An isoleucine in a β-strand of RadC, a protein annotated for DNA repair in Gammaproteobacteria, offers a binder two holds at once: backbone groups for strand pairing and a nonpolar side chain for packing. A 72-residue minibinder is designed against the surface around it.

Target sequence: MIYPRTIVKRAIELNAAAVILAHNHPSGCTSRSEADRIITDRLRAALELVDVRILDHVIVGKGDPYSFAEAGLL

Starting binder: MKGLLVIAQFNDPDGPVLAEKFYDVLEATIKKHGLDPSKAKYAKAIGENPDDLEVNDDPFKDKEAFIKFLLQ

Predicted starting complex, target first:
Amino acid sequence: MIYPRTIVKRAIELNAAAVILAHNHPSGCTSRSEADRIITDRLRAALELVDVRILDHVIVGKGDPYSFAEAGLL
Amino acid sequence: MKGLLVIAQFNDPDGPVLAEKFYDVLEATIKKHGLDPSKAKYAKAIGENPDDLEVNDDPFKDKEAFIKFLLQ
């Protein structure tokens, strides 16, 4: 599980200006869930407060990967 | 603030196959955004402790090493 505070802390520690997120679903499915969208929106809001950009969130699995940026959600 | 941080949560019984795909997809994604993969840092979530992120300072230098790092 990924918490916004952890991502923000690490981004600041590493002097990151940008972040890319990636994960897999246990099923191997690359479809975006509503939970994926909700956490992505929360992380974007938190990172914007500290001037860090989410460039993409990619779901990797057995099929074609899903990109939030390509879907217009980022 | 000058860097790129890639953060991934990886957990899959087909490990090596999916780990290689993670590398390929992440490298392509970085390039698609006009950035250099050699400048990226990678942090992976380590098991039971959500605050423990292990960092690889040069994840796209060696694909086999990155796959091993993911599978640890």

All structures and outcomes here are computed rather than measured, and real binding may differ.

Initially, the binder's first strand pairs with the target's backbone at Ala18, Ile20 and Ala22, while its first helix lies across target Ile20 and Val60. Each trial is compared with the incumbent, the best design so far, and its changes carry forward only if it displaces that design.

## Trial 1

Tyrosine in place of Lys2, tryptophan in place of Leu4 and glutamine in place of Asp51 render the binder neither more nor less potent in prediction. Leu4 rests against target Ala18, Val19 and Ile20, whereas tryptophan keeps only Ala18. The backbone of Gln51 gains a hydrogen bond to target Thr6, possibly offsetting the loss.

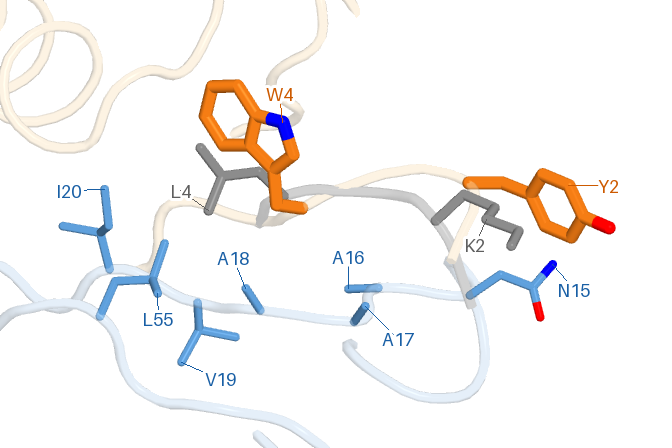
Tryptophan in place of Leu4 and tyrosine in place of Lys2 near target Asn15 to Ile20, with old side chains gray, new ones orange and target residues blue. The close-ups each come from a single predicted structure, whose polar contacts are dashed; a bond that most other predictions lack is treated as absent in the text.

## Trial 2

Arginine in place of Ile7 and lysine in place of Leu53 do not appreciably alter predicted affinity. Arginine gives up target Leu21, and lysine loses target Thr6 and Arg10. Position 7 retains its backbone bonds to target Ile20 and Ala22, which may explain the tolerance.

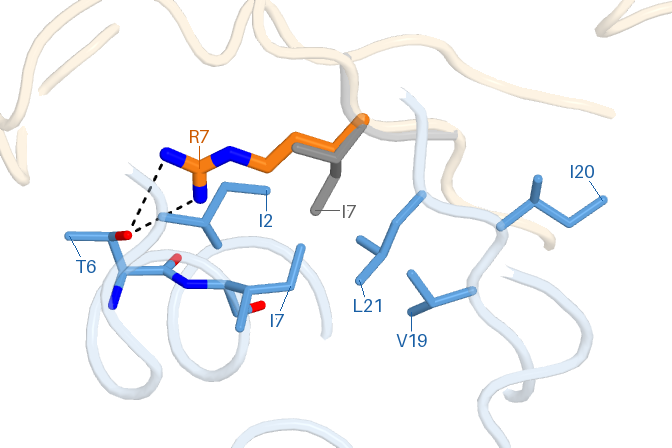
Arginine in place of binder Ile7, near target Ile2, Ile7 and Leu21.

## Trial 3

Introduced together, phenylalanine in place of Leu4 and tyrosine in place of Phe10 are neutral for modelled binding. Like tryptophan, the ring at position 4 packs only against target Ala18. Tyr10 grazes target Asn24, as its predecessor does.

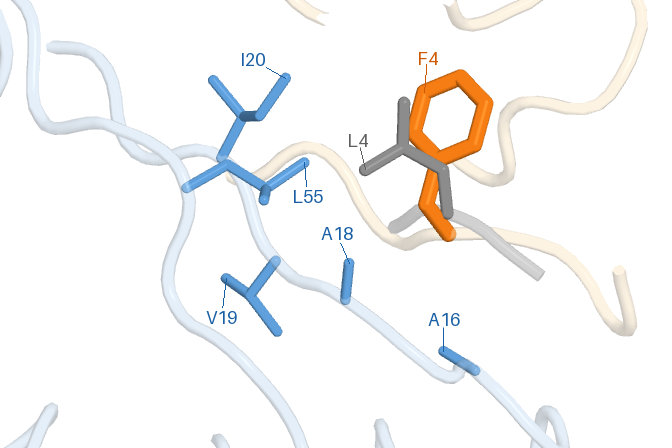
Phenylalanine in place of Leu4, near target Ala18, Val19 and Ile20.

## Trial 4

With leucine in place of Gly3, methionine in place of Phe22 and phenylalanine in place of Ala45, predicted engagement of the target intensifies, and this variant becomes the incumbent. Gly3 offers only backbone bonds, whereas Leu3 covers target Ala18, Val19 and Ile20. These are the former partners of Leu4, suggesting that the binder strand slips by one residue.

Phe45 reaches target Thr6 and Ile7 from the second strand, where alanine has no lasting contact. Met22 keeps target Ala22, His23 and Val60 but releases Asn24. Added nonpolar packing plausibly helps, though no single change can be credited.

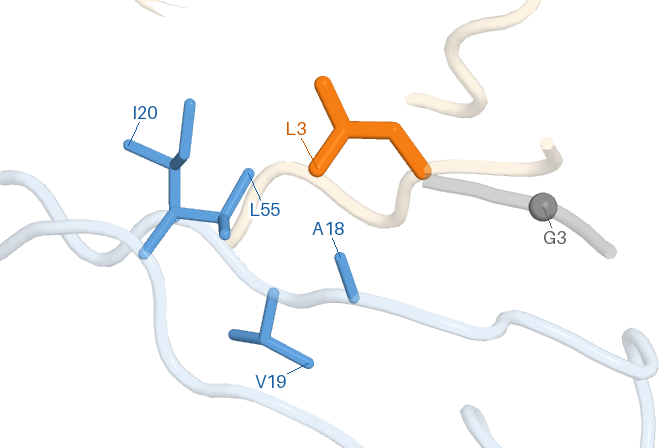
Leucine in place of Gly3, near target Ala18, Val19 and Ile20, with the old binder laid onto the new pose.

## Trial 5

For tyrosine in place of His33, isoleucine in place of Pro50 and glutamate in place of Asp51, computed binding stays about level with the incumbent. Tyr33 adds hydrogen bonds to target Asp56 and the Leu55 backbone. Ile50 trades target Tyr3 and Arg5 for Ile7 and Arg10, and Glu51 has no stable partner. The new bonds bring no evident net gain.

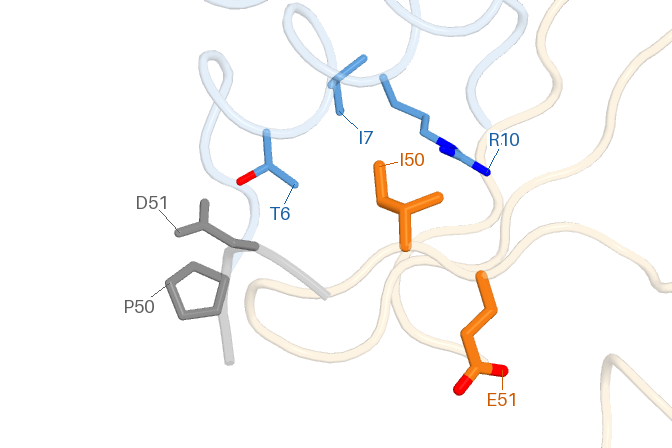
Isoleucine in place of Pro50 and glutamate in place of Asp51, near target Thr6, Ile7 and Arg10, with the old binder laid onto the new pose.

## Trial 6

Threonine in place of Val25 and asparagine in place of Leu26 are predicted to render the binder far less potent. In the incumbent, Val25 sits against target Val60 and Pro65, and Leu26 skims target Ile20 and Ala22. The variant cannot be placed reliably, perhaps because polar groups suit this nonpolar surface poorly.

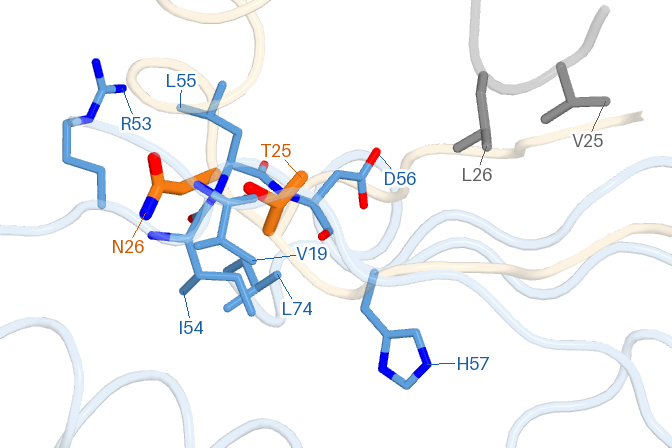
Threonine in place of Val25 and asparagine in place of Leu26, laid onto the earlier pose, with target Val19, Leu55 and Asp56.

## Trial 7

Threonine in place of Ala8 and glutamine in place of Leu18 increase predicted affinity, and both carry forward. Thr8 preserves packing against target Ile2 and backbone pairing with target Ala22, while its hydroxyl adds a bond to that same backbone. Gln18 largely withdraws from target Gly61, against which binder Lys21 now packs. The hydroxyl may secure the end of the paired strand, but its effect is not isolated.

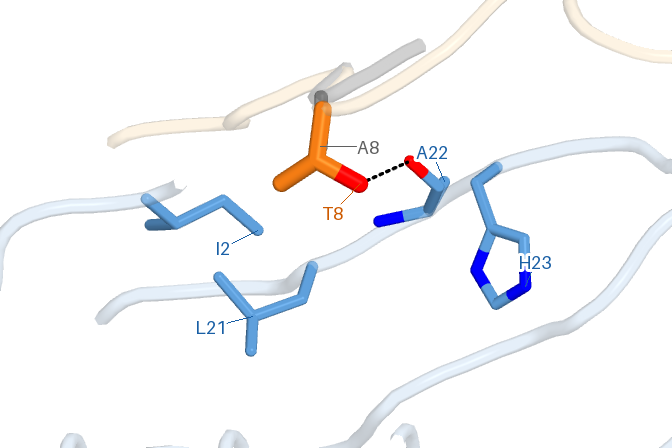
Threonine in place of Ala8, near target Ile2 and Ala22.

## Trial 8

Glutamate in place of Met22, isoleucine in place of Leu35 and alanine in place of Pro50 are a setback for modelled binding. Glu22 bonds to target Asn24 but abandons Ala22 and His23, and Ala50 moves from target Tyr3 to Thr6. Partly burying a charge may cost more than the new bond returns.

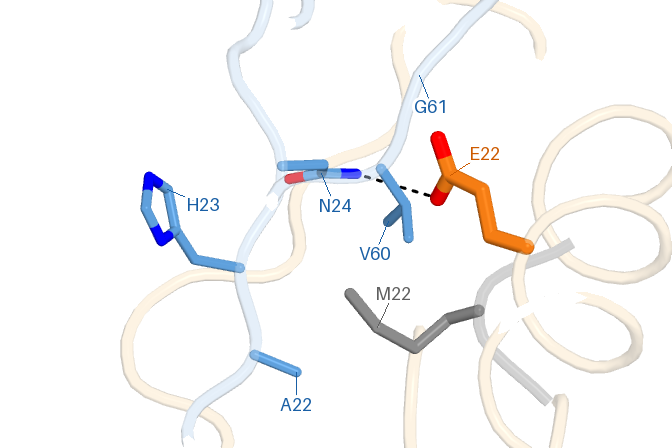
Glutamate in place of Met22, near target Ala22, Asn24 and Val60.

## Trial 9

With serine in place of Leu4 and isoleucine in place of Val6, expected engagement wanes. In the incumbent's shifted strand, Leu4 lies against target Arg10, Ala11 and Val19. Serine keeps the backbone bonds but none of that packing, the likelier cause, since Ile6 retains valine's partners, including target Ile7 and Leu21.

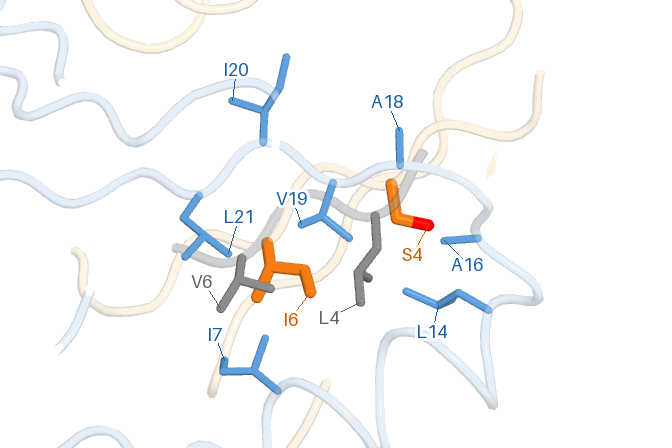
Serine in place of Leu4 and isoleucine in place of Val6, near target Ile7, Val19 and Leu21.

## Trial 10

For tyrosine in place of Leu4, tryptophan in place of Leu26 and valine in place of Lys41, predicted binding deteriorates. Tyr4 additionally reaches target Ile7 and Leu14, Trp26 adds target Ile20 and Leu21, and Val41 stays on target Leu14. However, binder Met1 and Lys2 lose contacts with target Ala18, and binder Leu53 loses its bond to target Arg10. The larger rings may unsettle neighbouring parts of the interface.

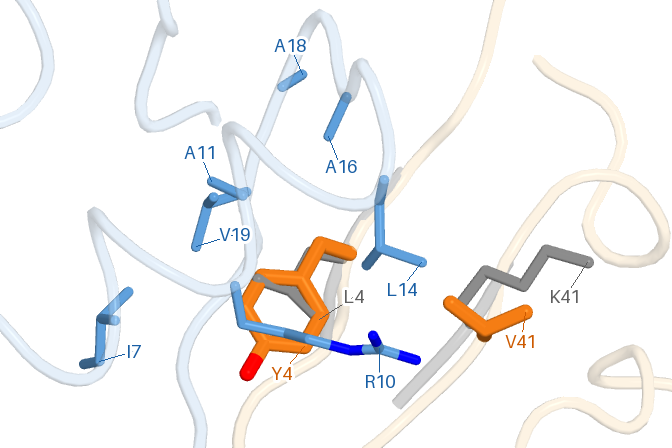
Tyrosine in place of Leu4 and valine in place of Lys41, near target Arg10, Ala11 and Leu14.

## Trial 11

Isoleucine in place of Leu3 and glutamate in place of both Gln18 and Pro50 leave predicted potency much as it is. Ile3 keeps target Ile20 but loses Ala18 and Val19, while Glu50 extends from target Tyr3 to Ile2 and Thr6. Gains and losses may cancel.

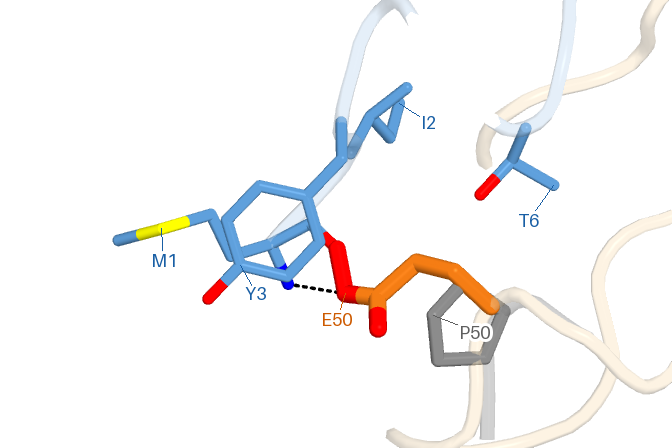
Glutamate in place of Pro50, near target Ile2, Tyr3 and Thr6.

## Trial 12

Alanine in place of Leu4 and isoleucine in place of Leu35 decrease computed affinity. Like serine, alanine keeps the strand pairing but loses target Arg10, Ala11 and Val19, suggesting that position 4 needs bulk as well as nonpolar character. Position 35 only brushes target Leu55 either way.

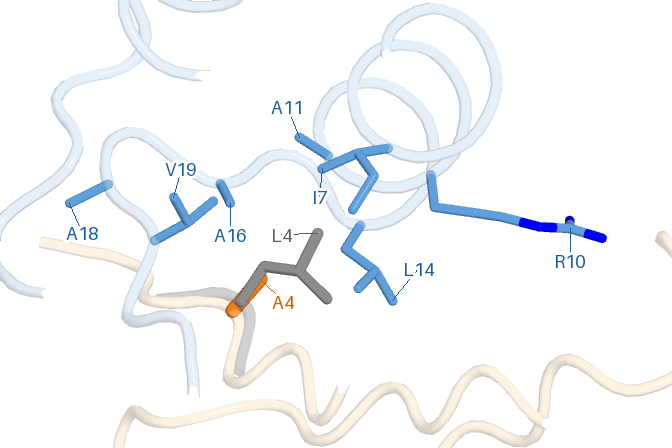
Alanine in place of Leu4, near target Arg10, Ala11 and Val19.

## Trial 13

Tryptophan in place of Asp14 and arginine in place of Lys21 are neutral for predicted binding. Neither residue at position 14 engages the target consistently. Arg21 loses lysine's bonds to the backbone of target Lys62 and Gly63, but keeps the Gly61 bond and Val60 packing, which may suffice.

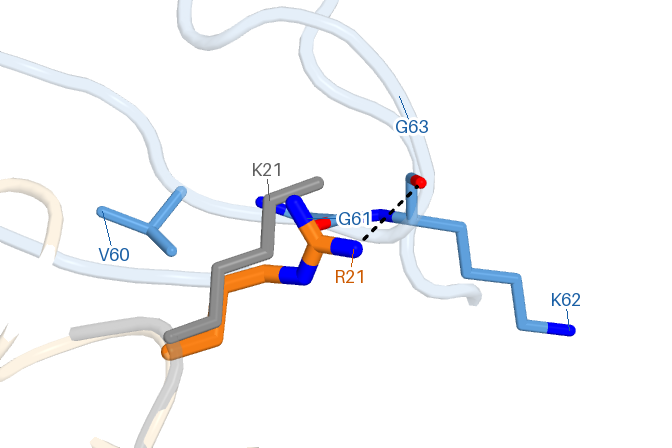
Arginine in place of Lys21, near target Val60 to Gly63.

## Trial 14

With glycine in place of Thr8, serine in place of Gln9 and phenylalanine in place of Met22, modelled engagement weakens. Gly8 loses target Ile2, and positions 8 and 9 lose their side-chain bonds to the backbone of target Ala22 and Asn24. Phe22 regains packing against target Asn24, apparently too little to compensate.

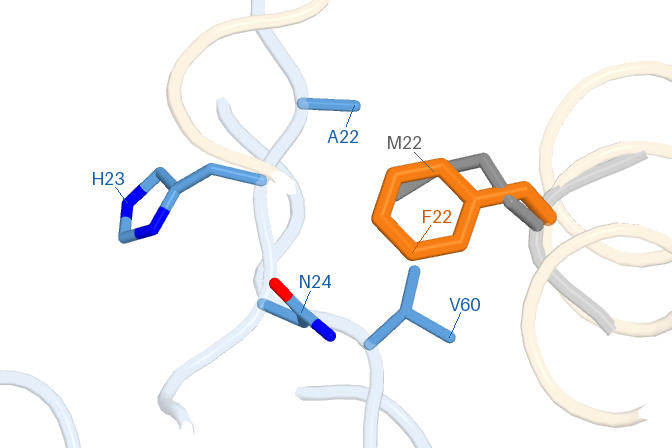
Phenylalanine in place of Met22, near target Ala22, His23, Asn24 and Val60.

## Trial 15

For tyrosine in place of Ile7, isoleucine in place of Thr8 and leucine in place of Pro50, expected binding deteriorates. Tyr7 gains target His23 and Asn24, and Leu50 exchanges target Tyr3 for Thr6. Ile8 still meets target Ile2 but has no hydroxyl for the Ala22 backbone, consistent with that bond being useful.

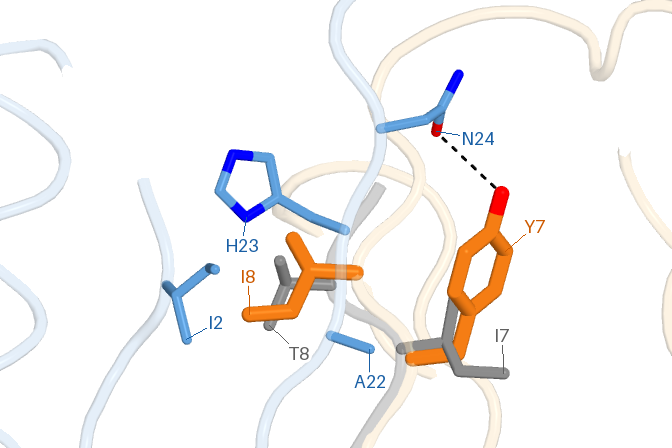
Isoleucine in place of Thr8 and tyrosine in place of Ile7, near target Ile2, Ala22 and Asn24.

## Trial 16

Valine in place of Ile7, aspartate in place of Gln9 and histidine in place of Leu26 render the binder far less potent in prediction. In the incumbent, Gln9 bonds to target Asn24 and Leu26 rests on target Ala22. The variant has no dependable pose, so its contacts cannot explain the result, although a polar residue at position 26 recalls trial 6.

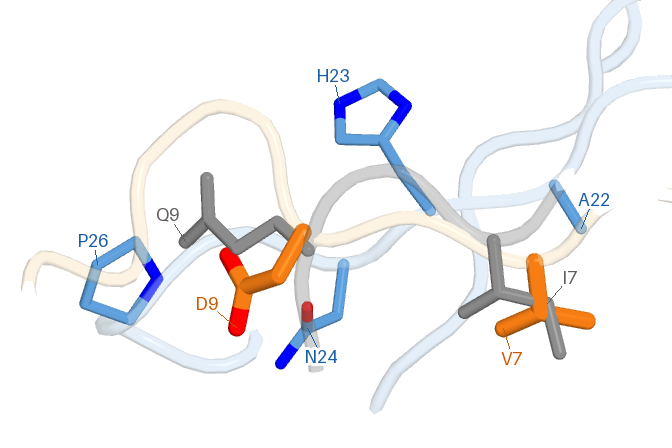
Aspartate in place of Gln9 and valine in place of Ile7, with target Ala22, Asn24 and Pro26.

## Trial 17

Phenylalanine in place of Ile7, arginine in place of Met22 and alanine in place of Thr29 decrease predicted affinity. Phe7 stays peripheral, Arg22 retains only target Val60, and Ala29 loses target Asp56. As with glutamate, a charged residue at position 22 leaves target Ala22 and His23, which probably contributes.

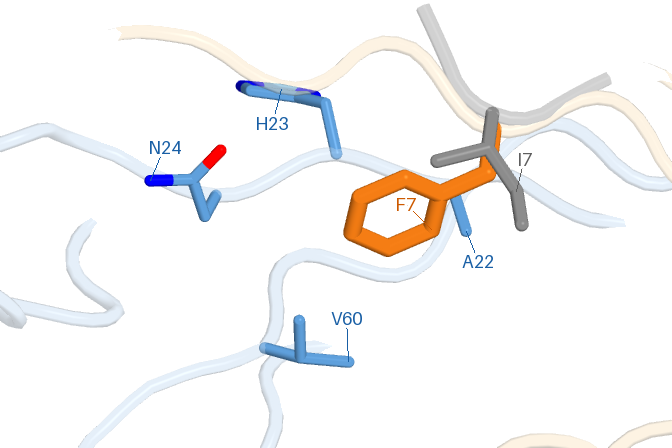
Phenylalanine in place of Ile7, near target Ala22, His23 and Asn24.

## Trial 18

Glutamine in place of Met1, aspartate in place of Asn11 and tyrosine in place of Leu35 are an improvement for modelled binding, and all are retained. Where leucine merely brushes target Leu55, Tyr35 lies against target Ala18 and Leu55 and hydrogen-bonds to target Arg53. Gln1 loses target Ala18 and Asp11 loses target Pro26. Tyrosine, whose ring and hydroxyl suit a nonpolar patch with a charged rim, is the likeliest contributor, though it is not tested alone.

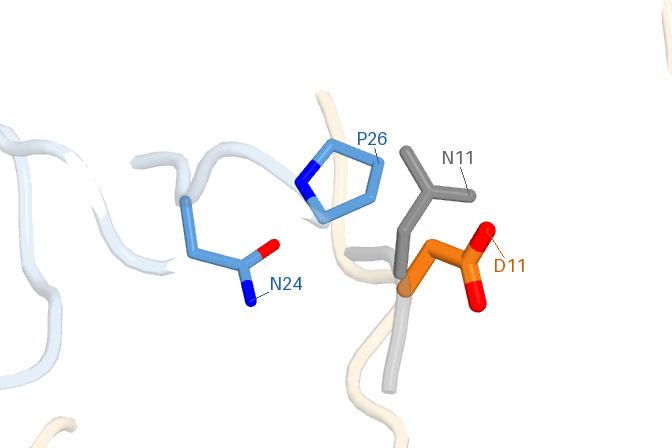
Aspartate in place of Asn11, near target Asn24 and Pro26.

## The resulting design

The trial 18 variant is the best overall. It combines the changes of trials 4, 7 and 18 and is predicted to bind far better than the starting design.

Final binder: QKLLLVITQFDDPDGPVQAEKMYDVLEATIKKHGYDPSKAKYAKFIGENPDDLEVNDDPFKDKEAFIKFLLQ

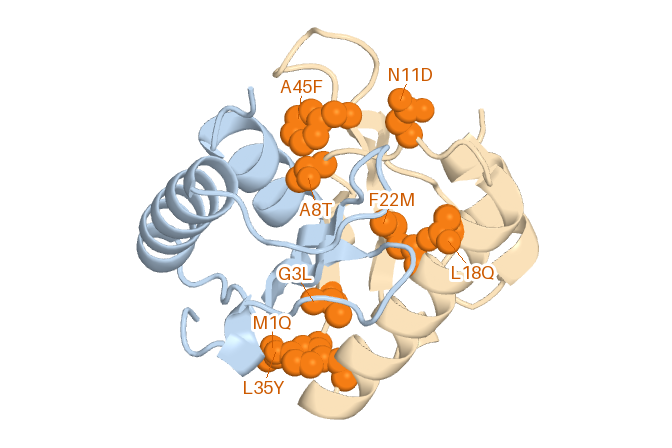
The final complex, with the target pale blue, the binder pale orange and side chains that differ from the start as orange spheres.

The predictions favor a binder strand paired with the target backbone from Ala17 to Asn24. It carries medium-sized aliphatic residues at positions 3, 4 and 6, and is followed by a threonine at position 8 that bonds to target Ala22. On the helix, they favor nonpolar Met22, Val25 and Leu26 over target Ala22 and Val60, with lysine or arginine at position 21 beside target Gly61. Aromatic residues at binder positions 35 and 45 extend the interface toward target Leu55 and Ile7, respectively.

Because every trial combines changes, the cautions are inferences. The predictions disfavor shrinking or enlarging Leu4 once it faces target Ala11, removing the hydroxyl at binder position 8, and placing a charge at position 22. Above all, they disfavor polar side chains on the binder's helix face around position 26.